Scientist: The target is a DUF2383 domain-containing protein from Corynebacterium: MTDLKSTLTGANRDAVVSDMAAFIESSVSGLSGFTGMAIKGAVGAARKADQNVISKGVNRLLPEFADALDPHWRSYRENGAHSGFGDYLEEHHTEVTDSILAVADRNADSIDQPAVAKVYSSVRGKLTGIINDHLGGLGSVIEKHAA

The starting binder is a nanobody, numbered sequentially along its chain: EVQLQASGGGLVQAGGSLRLSCAASGRISELTFMAWFRQAPGKEREFVTAISWSGDVTSYTDSVKGRFTISRDNAKNTVYLEMNSLKPEDTAVYYCATVSILTLLISDDLTDAEYWGQGTQVTVSS

Folding the sequences together gives this model.
């Protein structure tokens, strides 16, 4: 069995990055409330500096992200009880979201700019709910490329 | 330190239009929104609308959606509020303010904004 990292970072990596970036952009655009405004504002500022910032971030983090999700992908394929990976991720949202946030937290430790680091630490506690709300779509993007 | 000056208020009949301006002096961080609040007589100050530094993120309270449009001109360091189809319920003192992304993430009360302009009165007669 090929691991998830090898599958997602192989010949189709550019397509995976494109689809994941589009998914993130769509997810951000749908956020509501003052937290949603804050995240959209931060993303807008980042895109003003580099219009490809989301795609570049996805490409950079994809191997580590795939490694974090690999145990969940294996369990999904071995379980057979779910209609899709998105449904699996939603049912196991606590462990899955913790795996995703561990990647984010490790990479946040290398943020050089104090203002950016403070924004991350302020939004971090809200990310659990946001990620939980988007696991269905995340799972669909991954399964499209990994199946 | 940022100083904000709101202007453009006045008296208008219901169905009319007004354009408010908020000129900022000093540097506006990329991690802020420029926002409009209003306070009607006997009521608490309430959020009306905001625009991100990039200009591409806007938010509107439900009662003004479709009637009010926020925009900004970063070269002039100025934010505009076009108010159309005005109603007597829109009568208030309008304040502009800067709201940091941190305030949006941390505070339940947006009146914790960092800088406030002087208010400009909008009166809508029936």
């Amino acid at each position: 069995m090929t691991d998830l990292k090898s599958t997602l970072t192989g010949a189709n990596r550019d397509a995976v990055v494109s689809d994941m970036a589009a998914f993130i952009e769509s997810s951000v655009s749908g956020l509501s409330g003052f937290t949603g405004m804050a995240i959209k504002g931060a993303v807008g500022a980042a895109r003003k500096a580099d219009q490809n910032v989301i795609s570049k971030g996805v490409n950079r983090l994809l191997p580590e992200f795939a490694d974090a999700l690999d145990p969940h992908w294996r369990s999904y394929r071995e379980n057979g009880a779910h209609s899709g990976f998105g449904d699996y991720l939603e049912e196991h949202h606590t462990e899955v979201t913790d795996s995703i946030l561990a990647v984010a937290d490790r990479n946040a430790d290398s943020i050089d700019q104090p203002a950016v680091a403070k924004v991350y630490s302020s939004v971090r506690g809200k990310l659990t709910g946001i990620i939980n709300d988007h696991l269905g779509g995340l799972g669909s993007v991954i399964e499209k490329h990994a199946a | 330190e940022v100083q904000l000056q709101a202007s453009g208020g006045g008296l208008v009949q219901a169905g009319g239009s007004l354009r408010l301006s908020c000129a900022a002096s000093g540097r506006i961080s990329e991690l802020t929104f420029m926002a409009w609040f209003r306070q009607a007589p006997g009521k608490e100050r309430e959020f009306v609308t905001a625009i991100s530094w990039s200009g591409d993120v806007t938010s509107y309270t439900d009662s003004v959606k479709g009637r009010f449009t926020i925009s900004r001109d970063n070269a002039k360091n100025t934010v505009y509020l076009e108010m159309n189809s005005l109603k007597p319920e829109d009568t208030a003192v309008y304040y502009c303010a800067t709201v940091s992304i941190l305030t949006l993430l941390i505070s339940d009360d947006l009146t914790d904004a960092e800088y406030w302009g002087q208010g400009t009165q909008v009166t809508v007669s029936s």

Colleague: Every structure and binding effect here is computed rather than measured.

Scientist: Binder S54 in CDR2 grazes target G44 and K48, and I106 in CDR3 grazes target S122. What would you expect from S54F+I106R?

Colleague: Expect stronger binding, probably. F54 lies against target A45 and K48, while R106 still only brushes S122. Binder F47 gains contact with target F34, though W53 loses target K48 and L105 loses its packing against target K126. The ring may cover the helix better than serine can, but neither mutation is tested alone. Both enter the parent sequence.

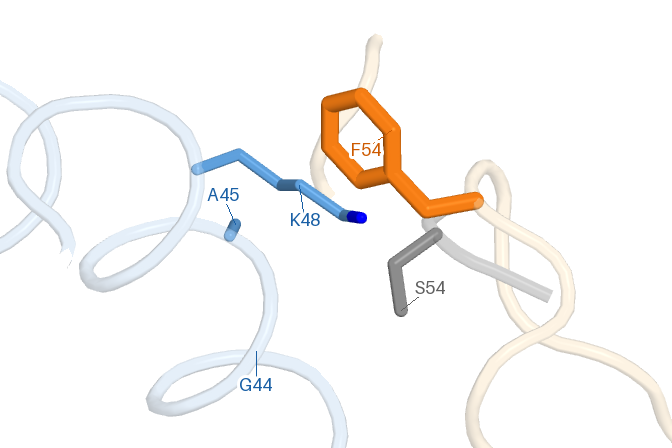
S54F beside target G44, A45 and K48, with the old side chain gray, the new one orange and target residues blue. These views use one predicted model apiece and draw its polar contacts as dashes; some don't hold up in repeat predictions, and the text doesn't count them.

Scientist: Binder S59 in CDR2 rests against target M37. Does S59V strengthen binding?

Colleague: No, predicted binding stays about the same. Valine meets the same methionine, and the extra hydrophobic surface apparently adds little. The parent sequence keeps serine.

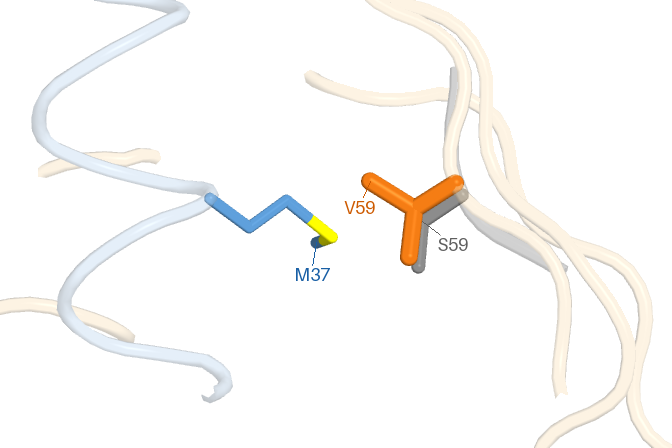
S59V beside target M37.

Scientist: Binder D56, also in CDR2, just reaches target G44. Summarise the consequence of D56R.

Colleague: Reduced binding is predicted, so D56 stays. Arginine finds no lasting target contact. Reversing the charge may be unfavorable near a helix carrying target K40 and K48, though the contacts don't establish that.

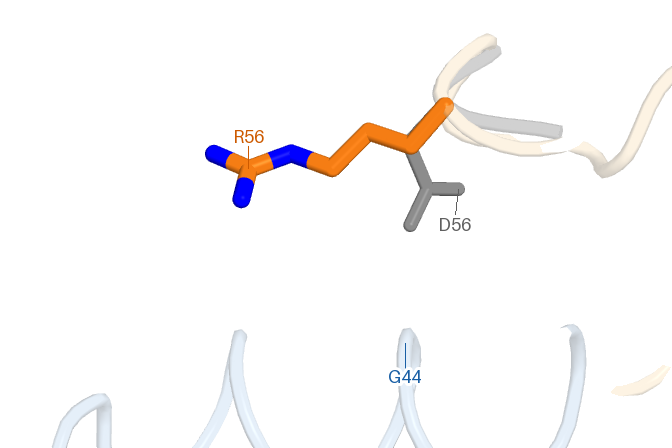
D56R near target G44.

Scientist: Binder L31 in CDR1 skims target A45, and D108 in CDR3 skims target F34 and K126. Tighter or looser after L31F+D108Y?

Colleague: Looser, by prediction. F31 settles against A45, but Y108 has no stable partner on the target. Losing a negative charge near K126 or adding bulk could outweigh the new contact. Neither mutation is kept.

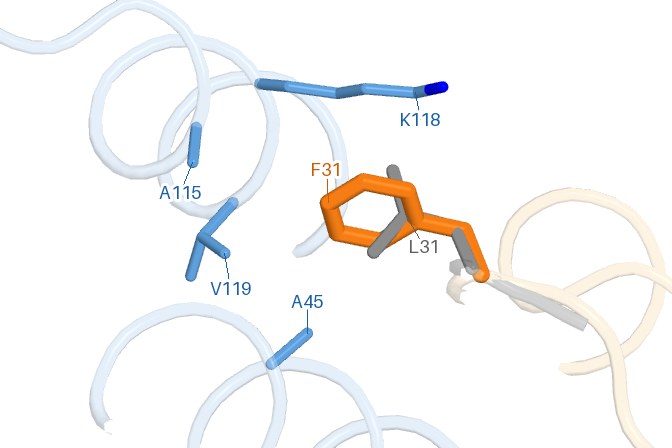
L31F with target A45, A115, K118 and V119.

Scientist: Binder L110 in CDR3 sits against target F34. What would you expect from L110V?

Colleague: Stronger binding is expected, and V110 joins the parent sequence. Valine touches the same ring, so the contacts alone don't explain the gain. A shorter hydrophobic side chain may let the loop settle more comfortably.

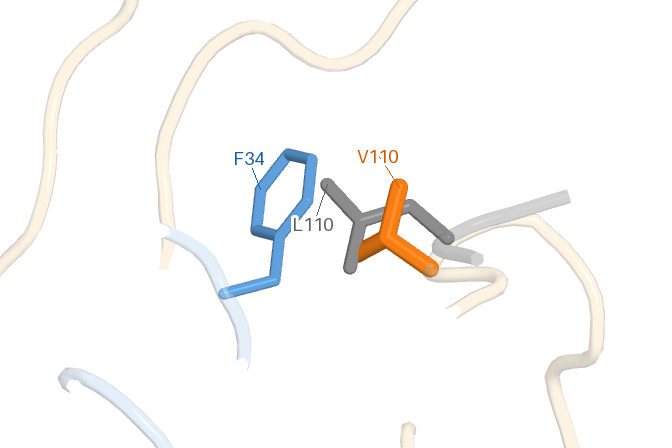
L110V beside target F34.

Scientist: In CDR3, L104 contacts target A38. L105 contacts target A38, S122 and V123, and makes a backbone hydrogen bond to target K126. Does L104E+L105F strengthen binding?

Colleague: No, predicted binding gets much weaker, and the variant is dropped. It cannot be placed reliably on the target, so there are no new contacts to read. Glutamate would bring charge into a nonpolar patch, and phenylalanine could crowd the space between the helices. Either might be responsible.

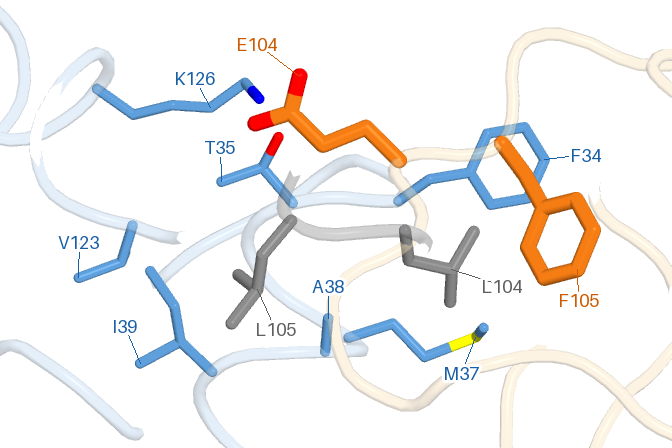
L104E+L105F laid onto the earlier design's pose, with target F34, T35, M37, A38, I39, V123 and K126.

Scientist: Binder F54 covers target A45 and K48, while L102 in CDR3 lies against target K118 and V119. Summarise the effect of F54D+L102W.

Colleague: Reduced binding, as modelled, so the parent sequence stands. D54 forms a salt bridge with K48 but gives up A45, and W102 adds target S122. Binder F47 and L104 gain contacts around target M37. However, binder I101 loses target G41 and A42, and R106 loses a hydrogen bond it makes to S122 in the parent sequence. An exposed salt bridge may be poor compensation for the ring, or tryptophan may displace its neighbors.

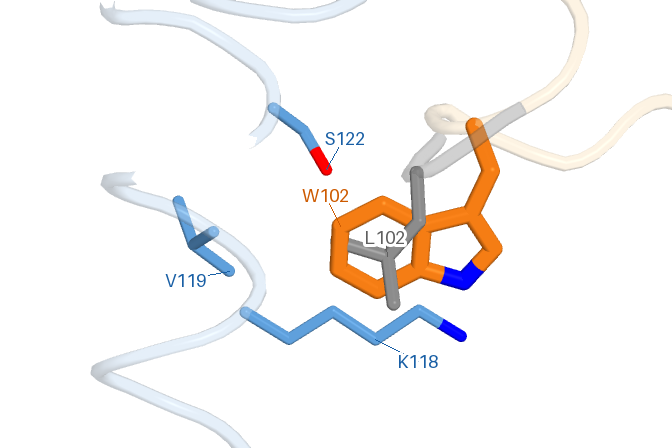
L102W with target K118, V119 and S122.

Scientist: Binder V57 in CDR2 leans on target K40, and V110 on target F34. Tighter or looser after V57G+V110W?

Colleague: Far looser, the prediction says, with no dependable binding arrangement. Glycine removes the side chain that meets K40, while tryptophan adds bulk where even leucine fares worse than valine. Both are plausible causes, and both valines stay.

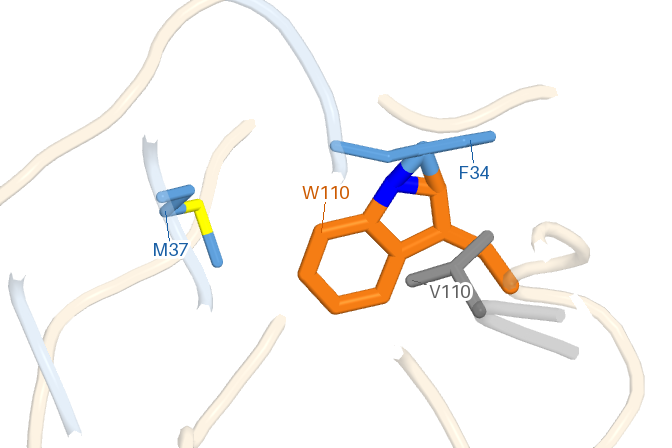
V110W with target F34 and M37.

Scientist: Binder V57 contacts target K40, and R106 both touches and hydrogen-bonds to target S122. What would you expect from V57L+R106T?

Colleague: Expect much weaker binding, so neither is kept. L57 still meets K40, and binder L104 gains target F34 and M37. T106 stays against S122 but lacks the hydrogen bond. Arginine's reach may matter, although a poor fit of leucine at 57 could also contribute.

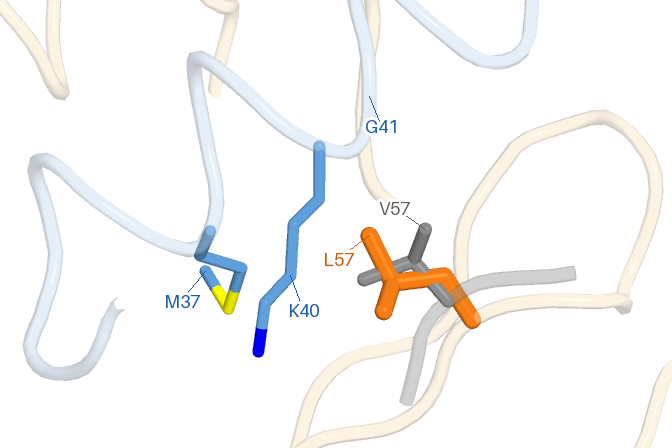
V57L with target M37, K40 and G41.

Scientist: Binder L102 rests on target K118 and V119, and V110 on target F34. Does L102G+V110L strengthen binding?

Colleague: No, computed binding gets weaker, and the variant is set aside. G102 makes no steady contact, while L110 still meets F34. Binder L104 gains target F34 and M37 and L105 gains target T35, but I101 loses target G41 and A42, and R106 loses its hydrogen bond. Glycine may loosen the loop, yet undoing L110V could itself explain the decline.

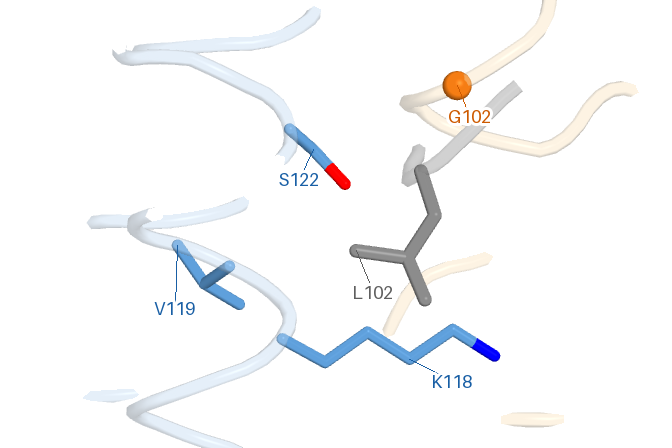
L102G with target K118, V119 and S122.

Scientist: Summarise the consequence of L102V alone, again replacing the leucine against target K118 and V119.

Colleague: Essentially unaltered binding is predicted. Valine retains both partners, while binder L104 picks up target F34 and M37, and L105 picks up target T35. A smaller branched side chain seems sufficient here, but the parent sequence keeps leucine.

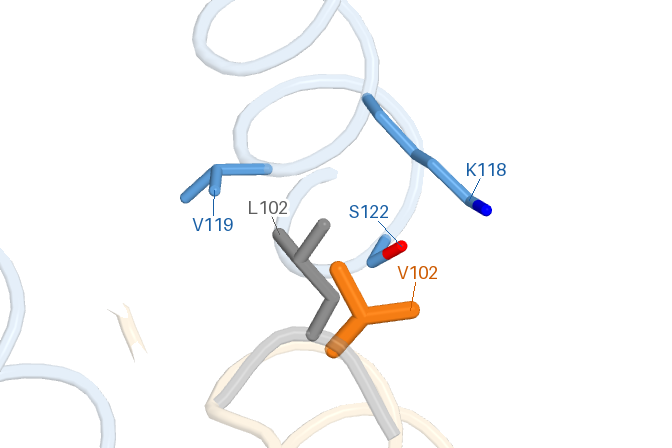
L102V with target K118, V119 and S122.

Scientist: Binder L31 now grazes target A42 and A45, and D108 hydrogen-bonds to target T35. Tighter or looser after L31E+D108Y?

Colleague: Much looser in the model, so neither carries forward. E31 forms a salt bridge with target K118, while Y108 loses the T35 bond and only brushes target K126. Binder L104 gains target F34 and M37, but L102 loses target V119 and R106 comes away from target S122. The salt bridge may come at the expense of CDR3's fit. Tyrosine at 108 is also suspect, being shared with L31F+D108Y.

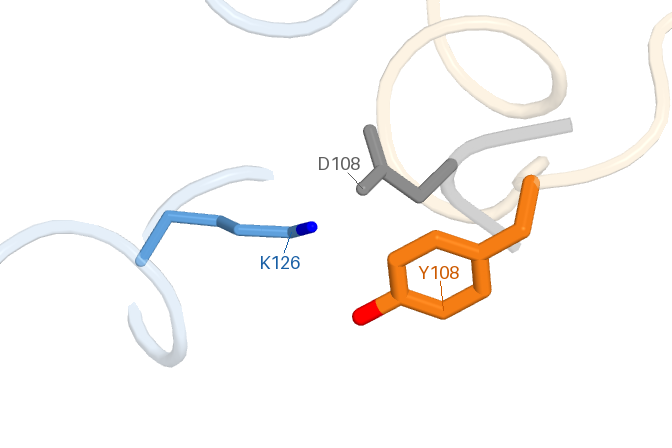
D108Y near target K126, with the old binder laid onto the new pose.

Scientist: Binder E30 in CDR1 lightly touches target A45. L105 nestles among target A38, S122 and V123, with its backbone bond to target K126. What would you expect from E30P+L105S?

Colleague: Expect far weaker binding, and the parent sequence is unchanged. P30 has no persistent contact, S105 merely grazes K126, and the binder shifts. Its L31 reaches target K118 and its F33 reaches target F34 and A38, but F33 and I101 lose target G41, and F54 loses target K48. Serine probably removes a hydrophobic anchor between the helices, though proline could also distort CDR1.

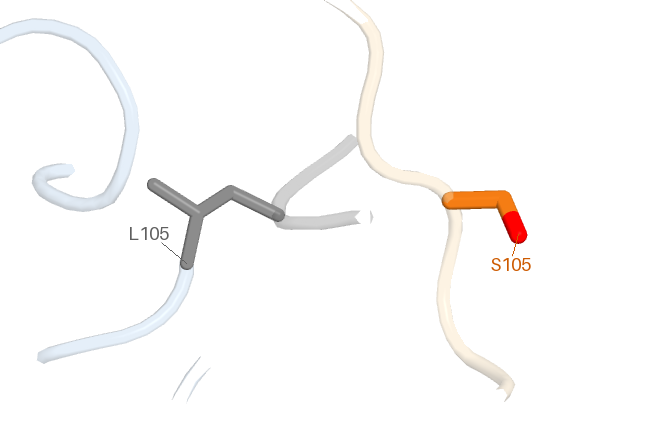
L105S with the old binder laid onto the new pose, and no target residue close enough to be drawn.

Scientist: Binder L104 contacts target A38, and D108 hydrogen-bonds to target T35. Does L104I+D108G strengthen binding?

Colleague: Yes, it is predicted to, and both mutations enter the parent sequence. I104 meets target F34 as well as A38. G108 only skims target F34, T35 and K126, so the aspartate's hydrogen bond is dispensable in this combination. Isoleucine may fit the nonpolar patch better, or glycine may ease the loop's turn. L104 also reaches F34 in several poorer variants, so that contact alone is an unlikely explanation.

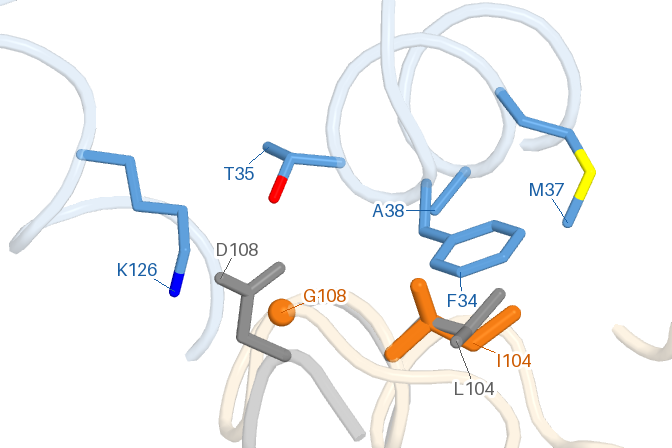
L104I+D108G with target F34, T35, M37, A38 and K126.

Scientist: Binder A50 in CDR2 touches target M37, and G108 skims target F34, T35 and K126. Summarise the effect of A50I+G108W.

Colleague: Greatly reduced binding is predicted, so both are discarded. I50 retains M37, binder V57 also reaches it, and W108 lies against K126. The added contacts don't account for the decline. Isoleucine may crowd the methionine, or tryptophan may strain the loop, which would fit the results with tyrosine at 108.

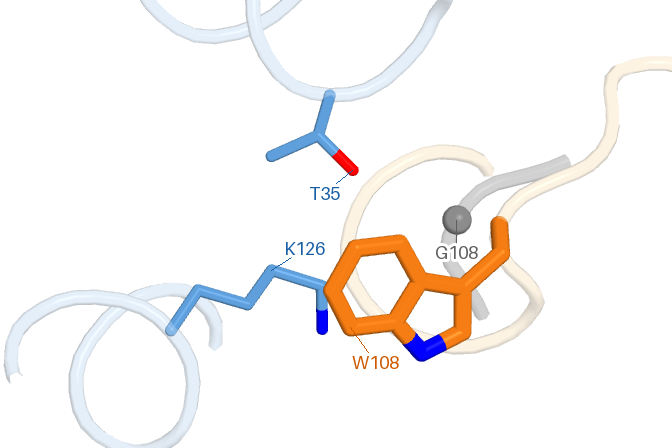
G108W with target T35 and K126.

Scientist: In CDR3, I101 covers target A38, G41 and A42, and L102 meets target K118 and V119. Tighter or looser after I101L+L102I?

Colleague: Neither, really, in the prediction. I102 keeps its partners and L101 keeps A38 and A42, though both L101 and binder F33 lack contact with G41. Swapping these isomers apparently preserves enough hydrophobic cover. The parent sequence stays as it is.

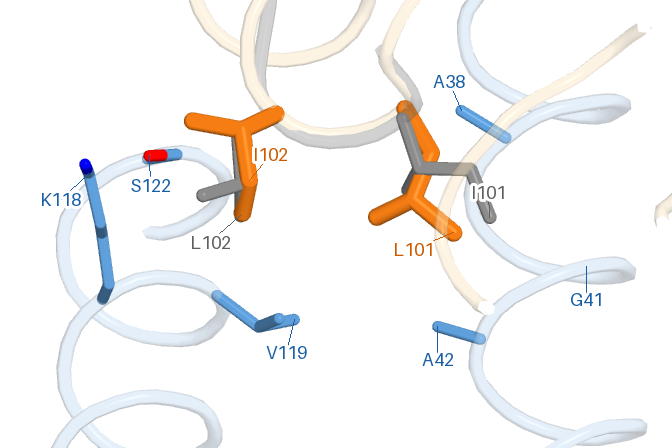
I101L+L102I with target A38, G41, A42, K118, V119 and S122.

Scientist: Which design comes out best overall?

Colleague: The one carrying S54F+L104I+I106R+D108G+L110V, with a confidently modelled interface and far better predicted binding than the start: EVQLQASGGGLVQAGGSLRLSCAASGRISELTFMAWFRQAPGKEREFVTAISWFGDVTSYTDSVKGRFTISRDNAKNTVYLEMNSLKPEDTAVYYCATVSILTILRSGDVTDAEYWGQGTQVTVSS

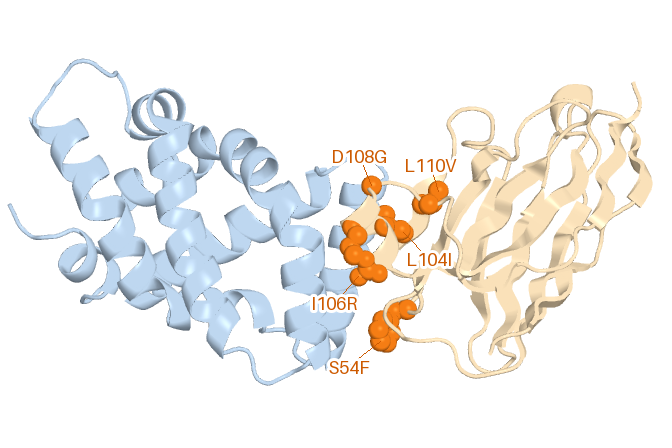
The whole final complex, with the target pale blue, the binder pale orange and side chains that differ from the start as orange spheres.

Scientist: What does this target want from a binder?

Colleague: The predictions favor moderately sized hydrophobic side chains across the helical surfaces spanning target F34 to K48 and K118 to K126. Binder I101, I104 and L105 gather around target A38, with L105 also reaching target S122 and V123 and making a backbone bond to K126. Binder position 102 accepts leucine or valine against target K118 and V119, and isoleucine when paired with L101. At binder 110, valine is preferred to leucine against target F34, which binder F47 also contacts.

Binder F33, A50 and S59 surround target M37, and V57 meets target K40. The favored design also has an aromatic ring at 54 against target A45 and K48, arginine at 106 hydrogen-bonding to target S122, and glycine at 108, though these mutations are never isolated.

The predictions argue against arginine at binder 56. Less directly, since the evidence comes from paired mutations, they discourage large aromatics at 102, 105, 108 and 110, polar side chains at 104 and 105, extra bulk at 50, changing the valine at 57, and salt bridges to the target's lysines that come at the cost of hydrophobic fit.